Researcher: The target is a type II toxin-antitoxin system PemK/MazF family toxin from a Saprospiraceae bacterium, and the binder is a 72-residue minibinder.
Target sequence: MVMLKKTAFTINYDNMHRFGDLVLVSFPFTDASGIKKRPALVLLDFEDGDVLATRVSTQSNGSEFDVDIADWQASGLLAPSFARLHKMATLSSSLIEKKLGTLSRQDAPKIKYKLQQLVETIIK
Starting binder: PKDTAGMTAKEFWKYFNELYPEGKGIADLSSEADAEAKRQVVIDFYRANGKEAVLKSWLKRFDRYAADQLAQ
How does the starting design sit?

Modeller: Everything here, poses and binding outcomes alike, is computed from structure predictions; none of it is measured. Helix 3 of the binder does much of the work. Its F62 and Y65 rest on target L78, W58 and R61 hydrogen-bond to the target backbone at L78 and L77, and D68 pairs with target K98. Helix 1 adds W13 against target A79 and P80, and N17, which bonds to the backbone of target T58. In the loop that follows, I26 covers L78 and A27 touches P39.

Researcher: The first trial makes two edits in helix 3, R64Y and Q69M. R64 sits near target K98, and Q69 lies against target K37. What happens?

Modeller: The pair is predicted to bind far worse, so the starting design remains the current lead. Q69 packs on K37 and its side chain bonds to K37's backbone; with both edits, the model finds no pose it trusts. Methionine cannot replace that hydrogen bond, which may contribute. R64Y removes a positive charge facing K98, yet that brings no visible rescue.

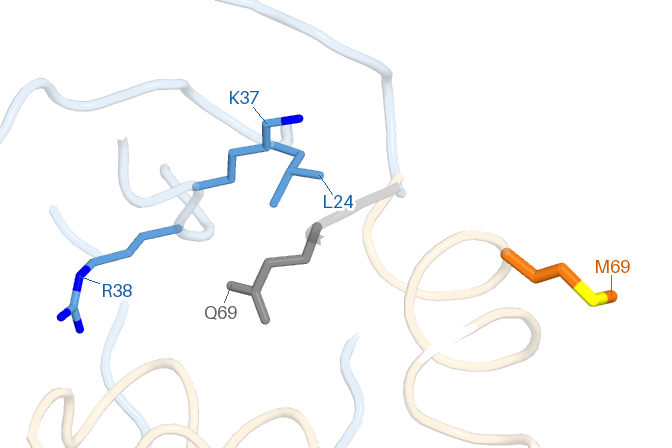
Q69M near target L24, K37 and R38, laid onto the earlier design's pose, with the old side chain gray, the new one orange and the target blue. Only one of the repeated predictions is pictured each time, with dashes for its possible hydrogen bonds; the text goes by what most predictions agree on, which may be fewer bonds.

Researcher: Now Q69Y alone, at the same spot beside K37.

Modeller: Computed binding goes up, and Q69Y is carried forward in the current lead. Y69 still packs on K37 and its side chain still bonds to K37's backbone, while its own backbone now bonds to K37 too. Tyrosine probably suits the site because it pairs a broad ring with a polar hydroxyl.

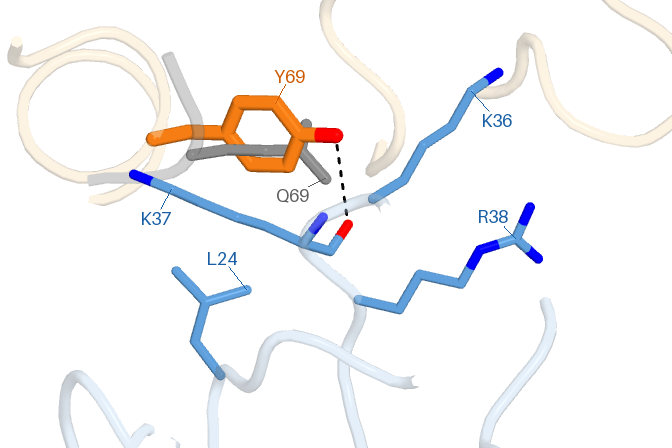
Q69Y beside target L24, K36, K37 and R38.

Researcher: The next trial joins I26Y, in the loop over target L78, with D68E, in helix 3 opposite K98.

Modeller: The calculation strongly disfavors the pair, and the current lead stands. Before the edits, I26 packs on L78 and D68 forms a salt bridge with K98. Afterwards the placement is too uncertain to read. Glutamate keeps the negative charge, so charge offers no explanation, and the contacts do not show which edit does the harm.

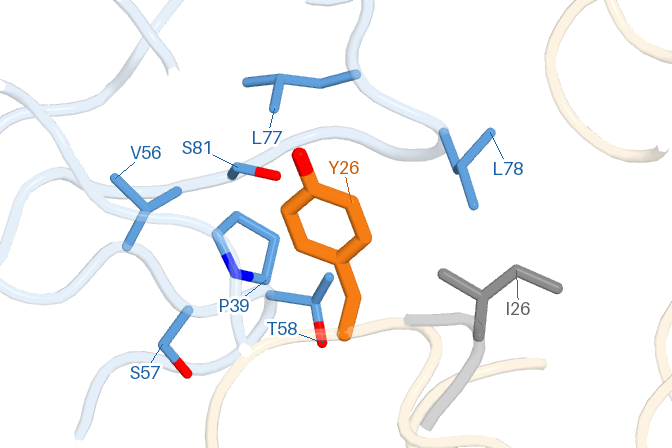
I26Y near target P39, V56, S57, T58, L77, L78 and S81, laid onto the earlier design's pose.

Researcher: What about three edits in helix 3: V54A, R64I and Y65D? V54 is at the edge, near target Q73, and Y65 sits among L24, L78 and L100.

Modeller: Together they are predicted to bind far worse, so none is kept. The complex loses its confident placement. V54 has little contact to lose, but Y65 packs on all three of those leucines. A charged aspartate is a poor match for such a greasy patch, a likely though unisolated part of the problem.

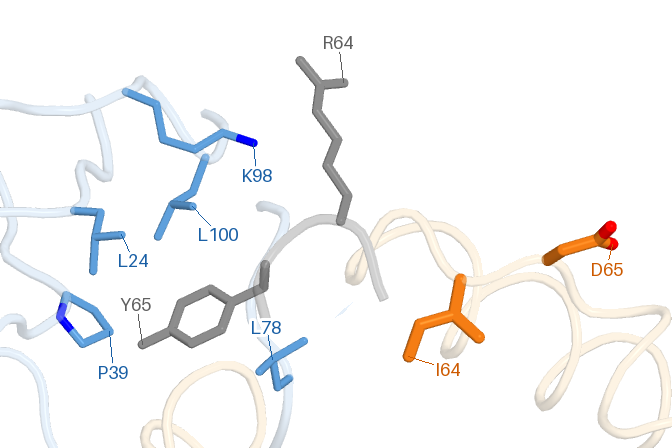
Y65D and R64I near target L24, P39, L78, K98 and L100, laid onto the earlier design's pose.

Researcher: The next trial has W13F in helix 1, by target W72, A79 and P80, plus Y65F and D68K in helix 3.

Modeller: Computed binding goes down by a large margin, and the current lead is unchanged. W13 packs on those three target residues and D68 pairs with K98, but no reliable interface survives the edits. D68K sets a positive charge near another, a plausible source of trouble. The trial cannot separate that from the two aromatic swaps.

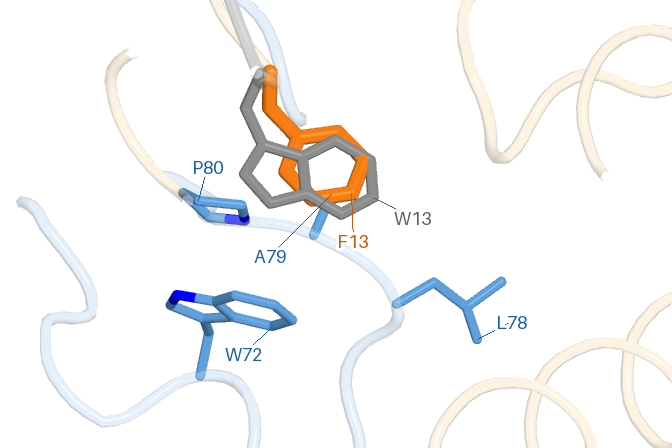
W13F beside target W72, L78, A79 and P80.

Researcher: Then L29F, in a loop away from the target, with F62Y over L78 and D68I opposite K98.

Modeller: This set is also predicted to bind far worse, and the lead stays put. Here the contacts remain readable. Position 29 touches nothing before or after, and Y62 still packs on L78. I68 packs on L24, K37 and K98 but cannot form the salt bridge, which may matter. A27 also loses its packing on P39, and Y69 its backbone bond to K37.

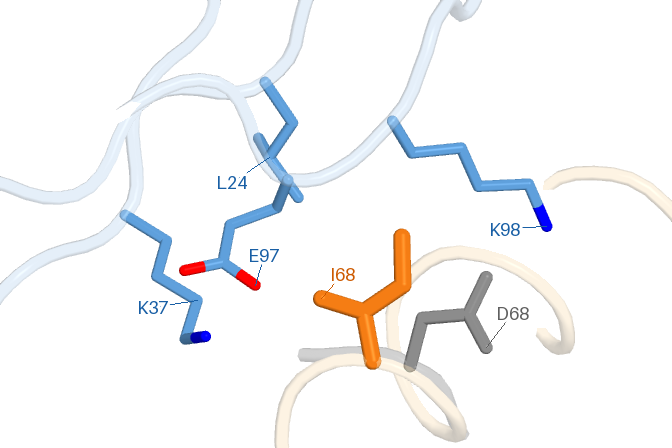
D68I near target L24, K37, E97 and K98.

Researcher: Next come N17L in helix 1, near T58 and Q59, and two loop edits, E22D and I26S.

Modeller: Far weaker binding is predicted, so the current lead holds. N17 bonds to T58's backbone and packs on Q59, I26 covers L78, and E22 only grazes Q59. The edited binder has no dependable pose. Leucine cannot make N17's hydrogen bond, and serine offers L78 little greasy surface; either could contribute.

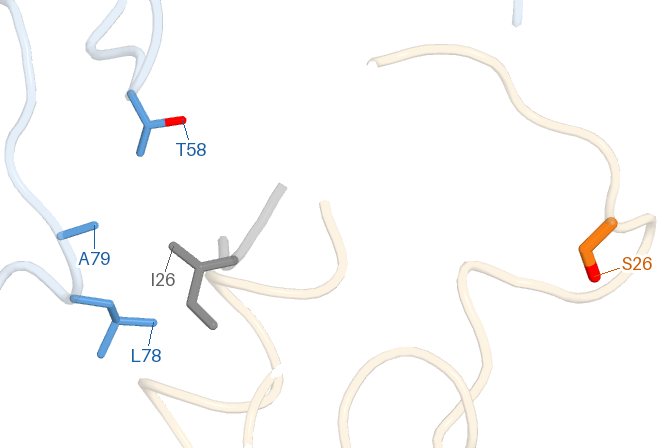
I26S near target T58, L78 and A79, laid onto the earlier design's pose.

Researcher: A single edit now: Y69F, back beside K37.

Modeller: It is predicted to bind worse, though without the collapse seen in other trials, and Y69 stays. F69 keeps the packing on K37 and the backbone bond to it. What disappears is the side chain's bond to K37's backbone. Since phenylalanine differs from tyrosine only by lacking the hydroxyl, that polar group is the likely reason.

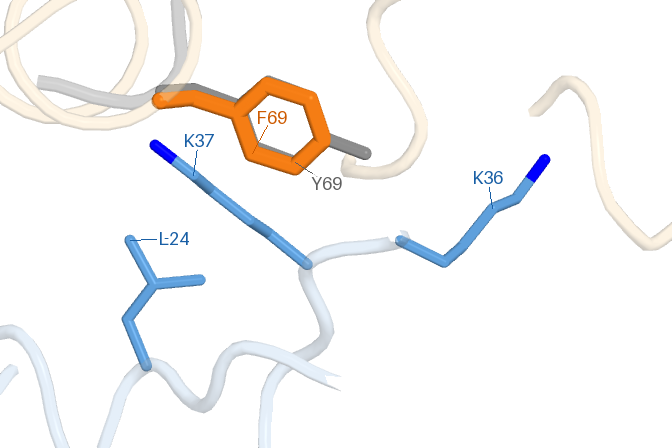
Y69F beside target L24, K36 and K37.

Researcher: And F62H with Y65W, both on the helix 3 face that meets L78?

Modeller: The calculation disfavors this pair heavily, leaving the current lead in place. F62 packs on L78, and Y65 on L24, L78 and L100; neither set of contacts can be confirmed afterwards. Histidine is more polar than phenylalanine, so it may suit L78 less well. The share due to Y65W is unknown.

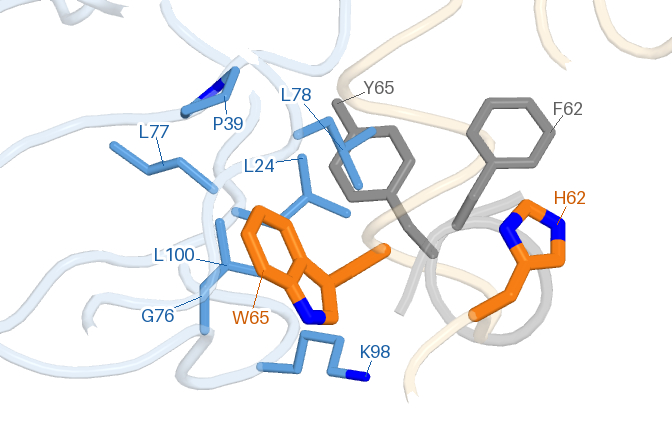
Y65W and F62H near target L24, P39, G76, L77, L78, K98 and L100, laid onto the earlier design's pose.

Researcher: The next trial is N17F in helix 1 with P21L in the loop after it, both near Q59.

Modeller: Much worse binding is predicted, and neither edit is kept. P21 has only slight contact with Q59, whereas N17 packs there and bonds to T58's backbone. Phenylalanine, like leucine earlier, cannot supply that bond. The pose is again unreliable, so this remains an inference.

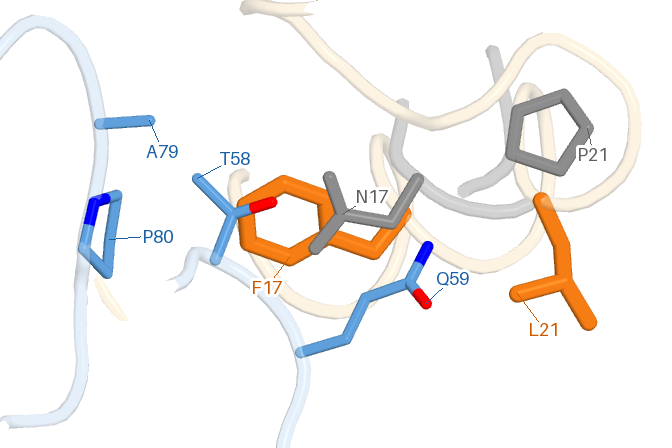
N17F and P21L near target T58, Q59, A79 and P80.

Researcher: Consider E22A and K24D in the loop near S57 to Q59, together with D68E in helix 3.

Modeller: This trio is predicted to bind better, and all three edits enter the current lead. A22 gives up a faint touch on Q59. K24 has no steady contact, but D24 hydrogen-bonds to S57 and T58, a natural match between polar groups. E68 packs on L24, E97 and K98 and gains a backbone bond to K37, though it sits near the like charge of E97. The gain belongs to the set, not to any one edit.

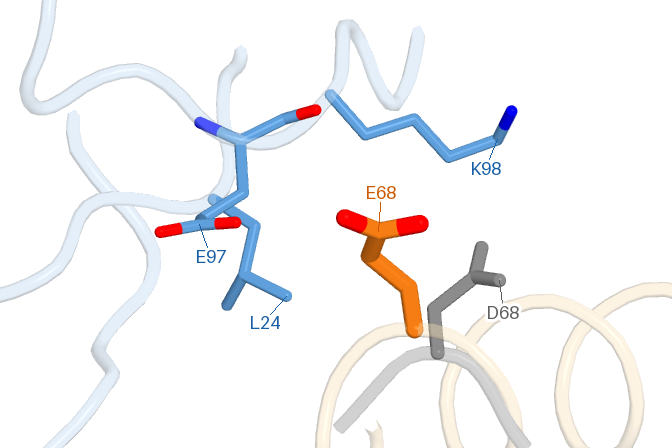
D68E near target L24, E97 and K98.

Researcher: Now I26V, over L78, with E68K, near E97 and K98.

Modeller: Computed binding drops sharply, and the current lead stands. I26 packs on L78 and E68 on L24, E97 and K98, but the edited complex has no trustworthy pose. Valine is still greasy, only smaller. Lysine would bring positive charge close to K98, which may be the greater burden, though the trial does not isolate it.

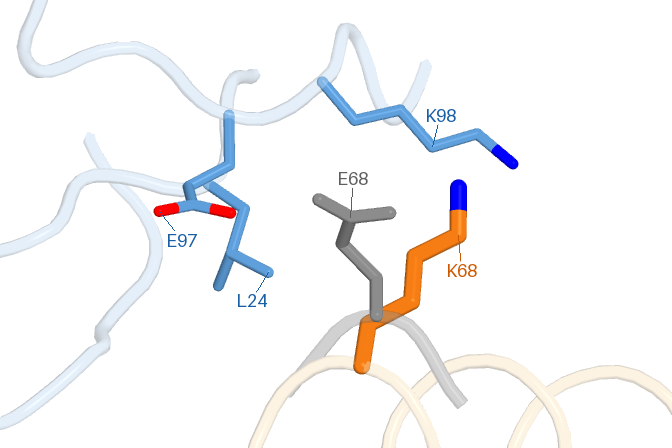
E68K near target L24, E97 and K98.

Researcher: What do G25S, in the loop by T58 and Q59, and V54T, near Q73, do?

Modeller: The pair is predicted to bind worse, so it is set aside. S25 gains hydrogen bonds to T58, and E68 gains a salt bridge with K98. Yet D24 loses its side-chain bonds to the S57 and T58 side chains. T54 changes almost nothing. New bonds may simply be replacing useful ones; the contacts do not settle it.

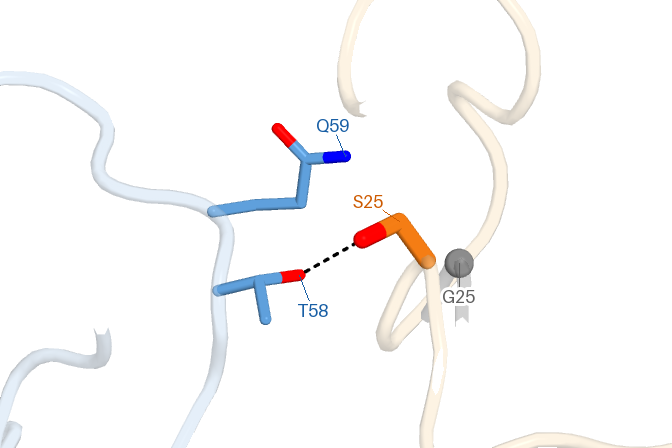
G25S near target T58 and Q59.

Researcher: Next, A27Y in the loop against P39, with E68H in helix 3.

Modeller: The calculation favors this pair, which becomes part of the current lead. A27 touches only P39; Y27 packs on P39, T58 and L78, and bonds to L78's backbone and to S81. H68 keeps the packing on K98 and the backbone bond to K37, without a like charge beside E97. Y69's side-chain bond to K37's backbone is lost. The larger, partly polar tyrosine plausibly helps, but the two edits are not separated.

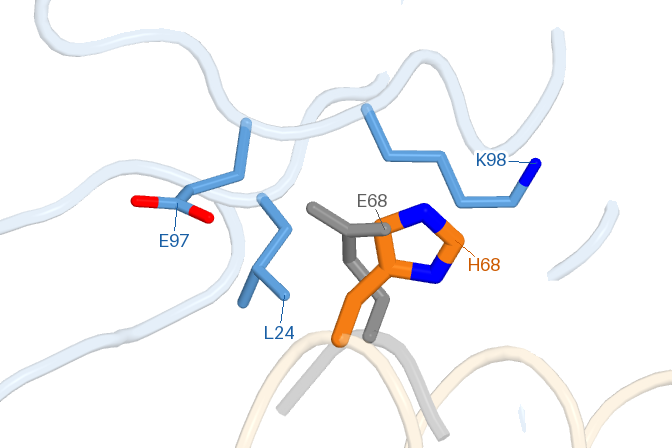
E68H near target L24, E97 and K98.

Researcher: Then G25S again, this time with Y27Q.

Modeller: Predicted binding is worse, and both edits are dropped. S25 has only marginal contact with T58, as G25 does. Q27 keeps its packing on P39 and L78 and its bond to L78's backbone, but loses T58 and S81. Glutamine has no aromatic ring, which may explain part of the drop.

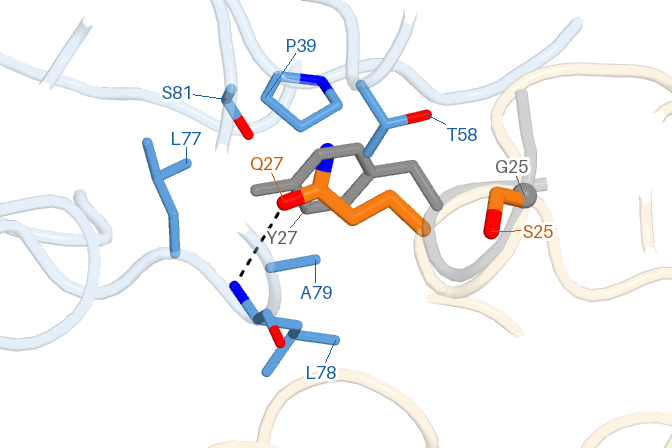
Y27Q and G25S near target P39, T58, L77, L78, A79 and S81.

Researcher: Finally, Y27L with R64Q, the latter near K98.

Modeller: This pair is predicted to bind far worse, so the current lead is unchanged. L27 still packs on P39, T58 and L78 but makes neither of Y27's hydrogen bonds, as expected for a greasy side chain. Q64 drops the like charge near K98 along with most of the contact there, and W13 loses W72.

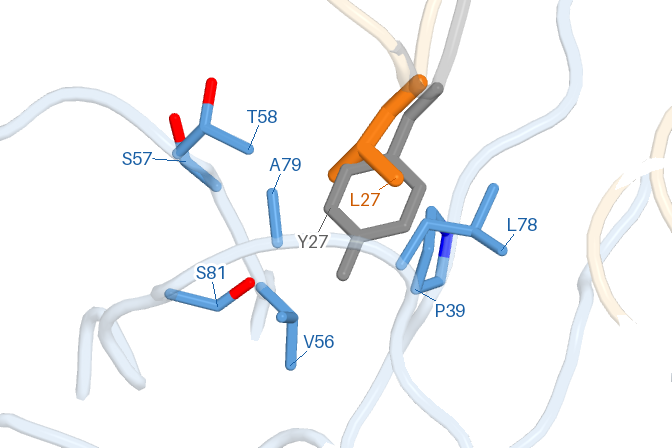
Y27L near target P39, V56, S57, T58, L78, A79 and S81.

Researcher: So which design ends up best?

Modeller: The one carrying E22A, K24D, A27Y, D68H and Q69Y. It is predicted to bind far better than the start, with a confident interface.
Final binder: PKDTAGMTAKEFWKYFNELYPAGDGIYDLSSEADAEAKRQVVIDFYRANGKEAVLKSWLKRFDRYAAHYLAQ

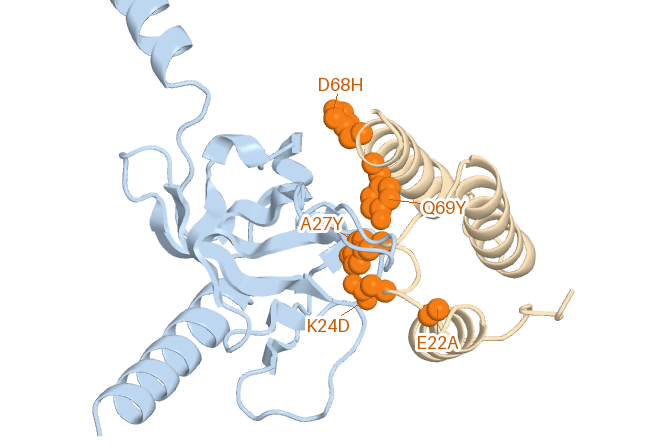
The whole final complex, target pale blue and binder pale orange, with the side chains that differ from the start as orange spheres.

Researcher: What does this target want from a binder?

Modeller: The predictions favor a greasy, largely aromatic surface around L78: W13, I26, F62 and Y65 stay as they are, and every trial that changes one of them fares far worse, always alongside other edits. Position 27 seems to want tyrosine, which combines packing with hydrogen bonds; glutamine and leucine both accompany losses.

Near S57 and T58, polar groups look right: N17 in helix 1 and D24 in the loop. At position 69 the evidence is cleanest, because single edits favor tyrosine over both glutamine and phenylalanine.

Position 68, between E97 and K98, is subtler. Aspartate, glutamate and histidine all appear in leads, while lysine and isoleucine appear only in failures. Avoid adding positive charge there. Leave R64 alone too: it sits near K98's like charge, yet each trial replacing it does far worse, never in isolation. Whether any of this holds for real binding remains untested.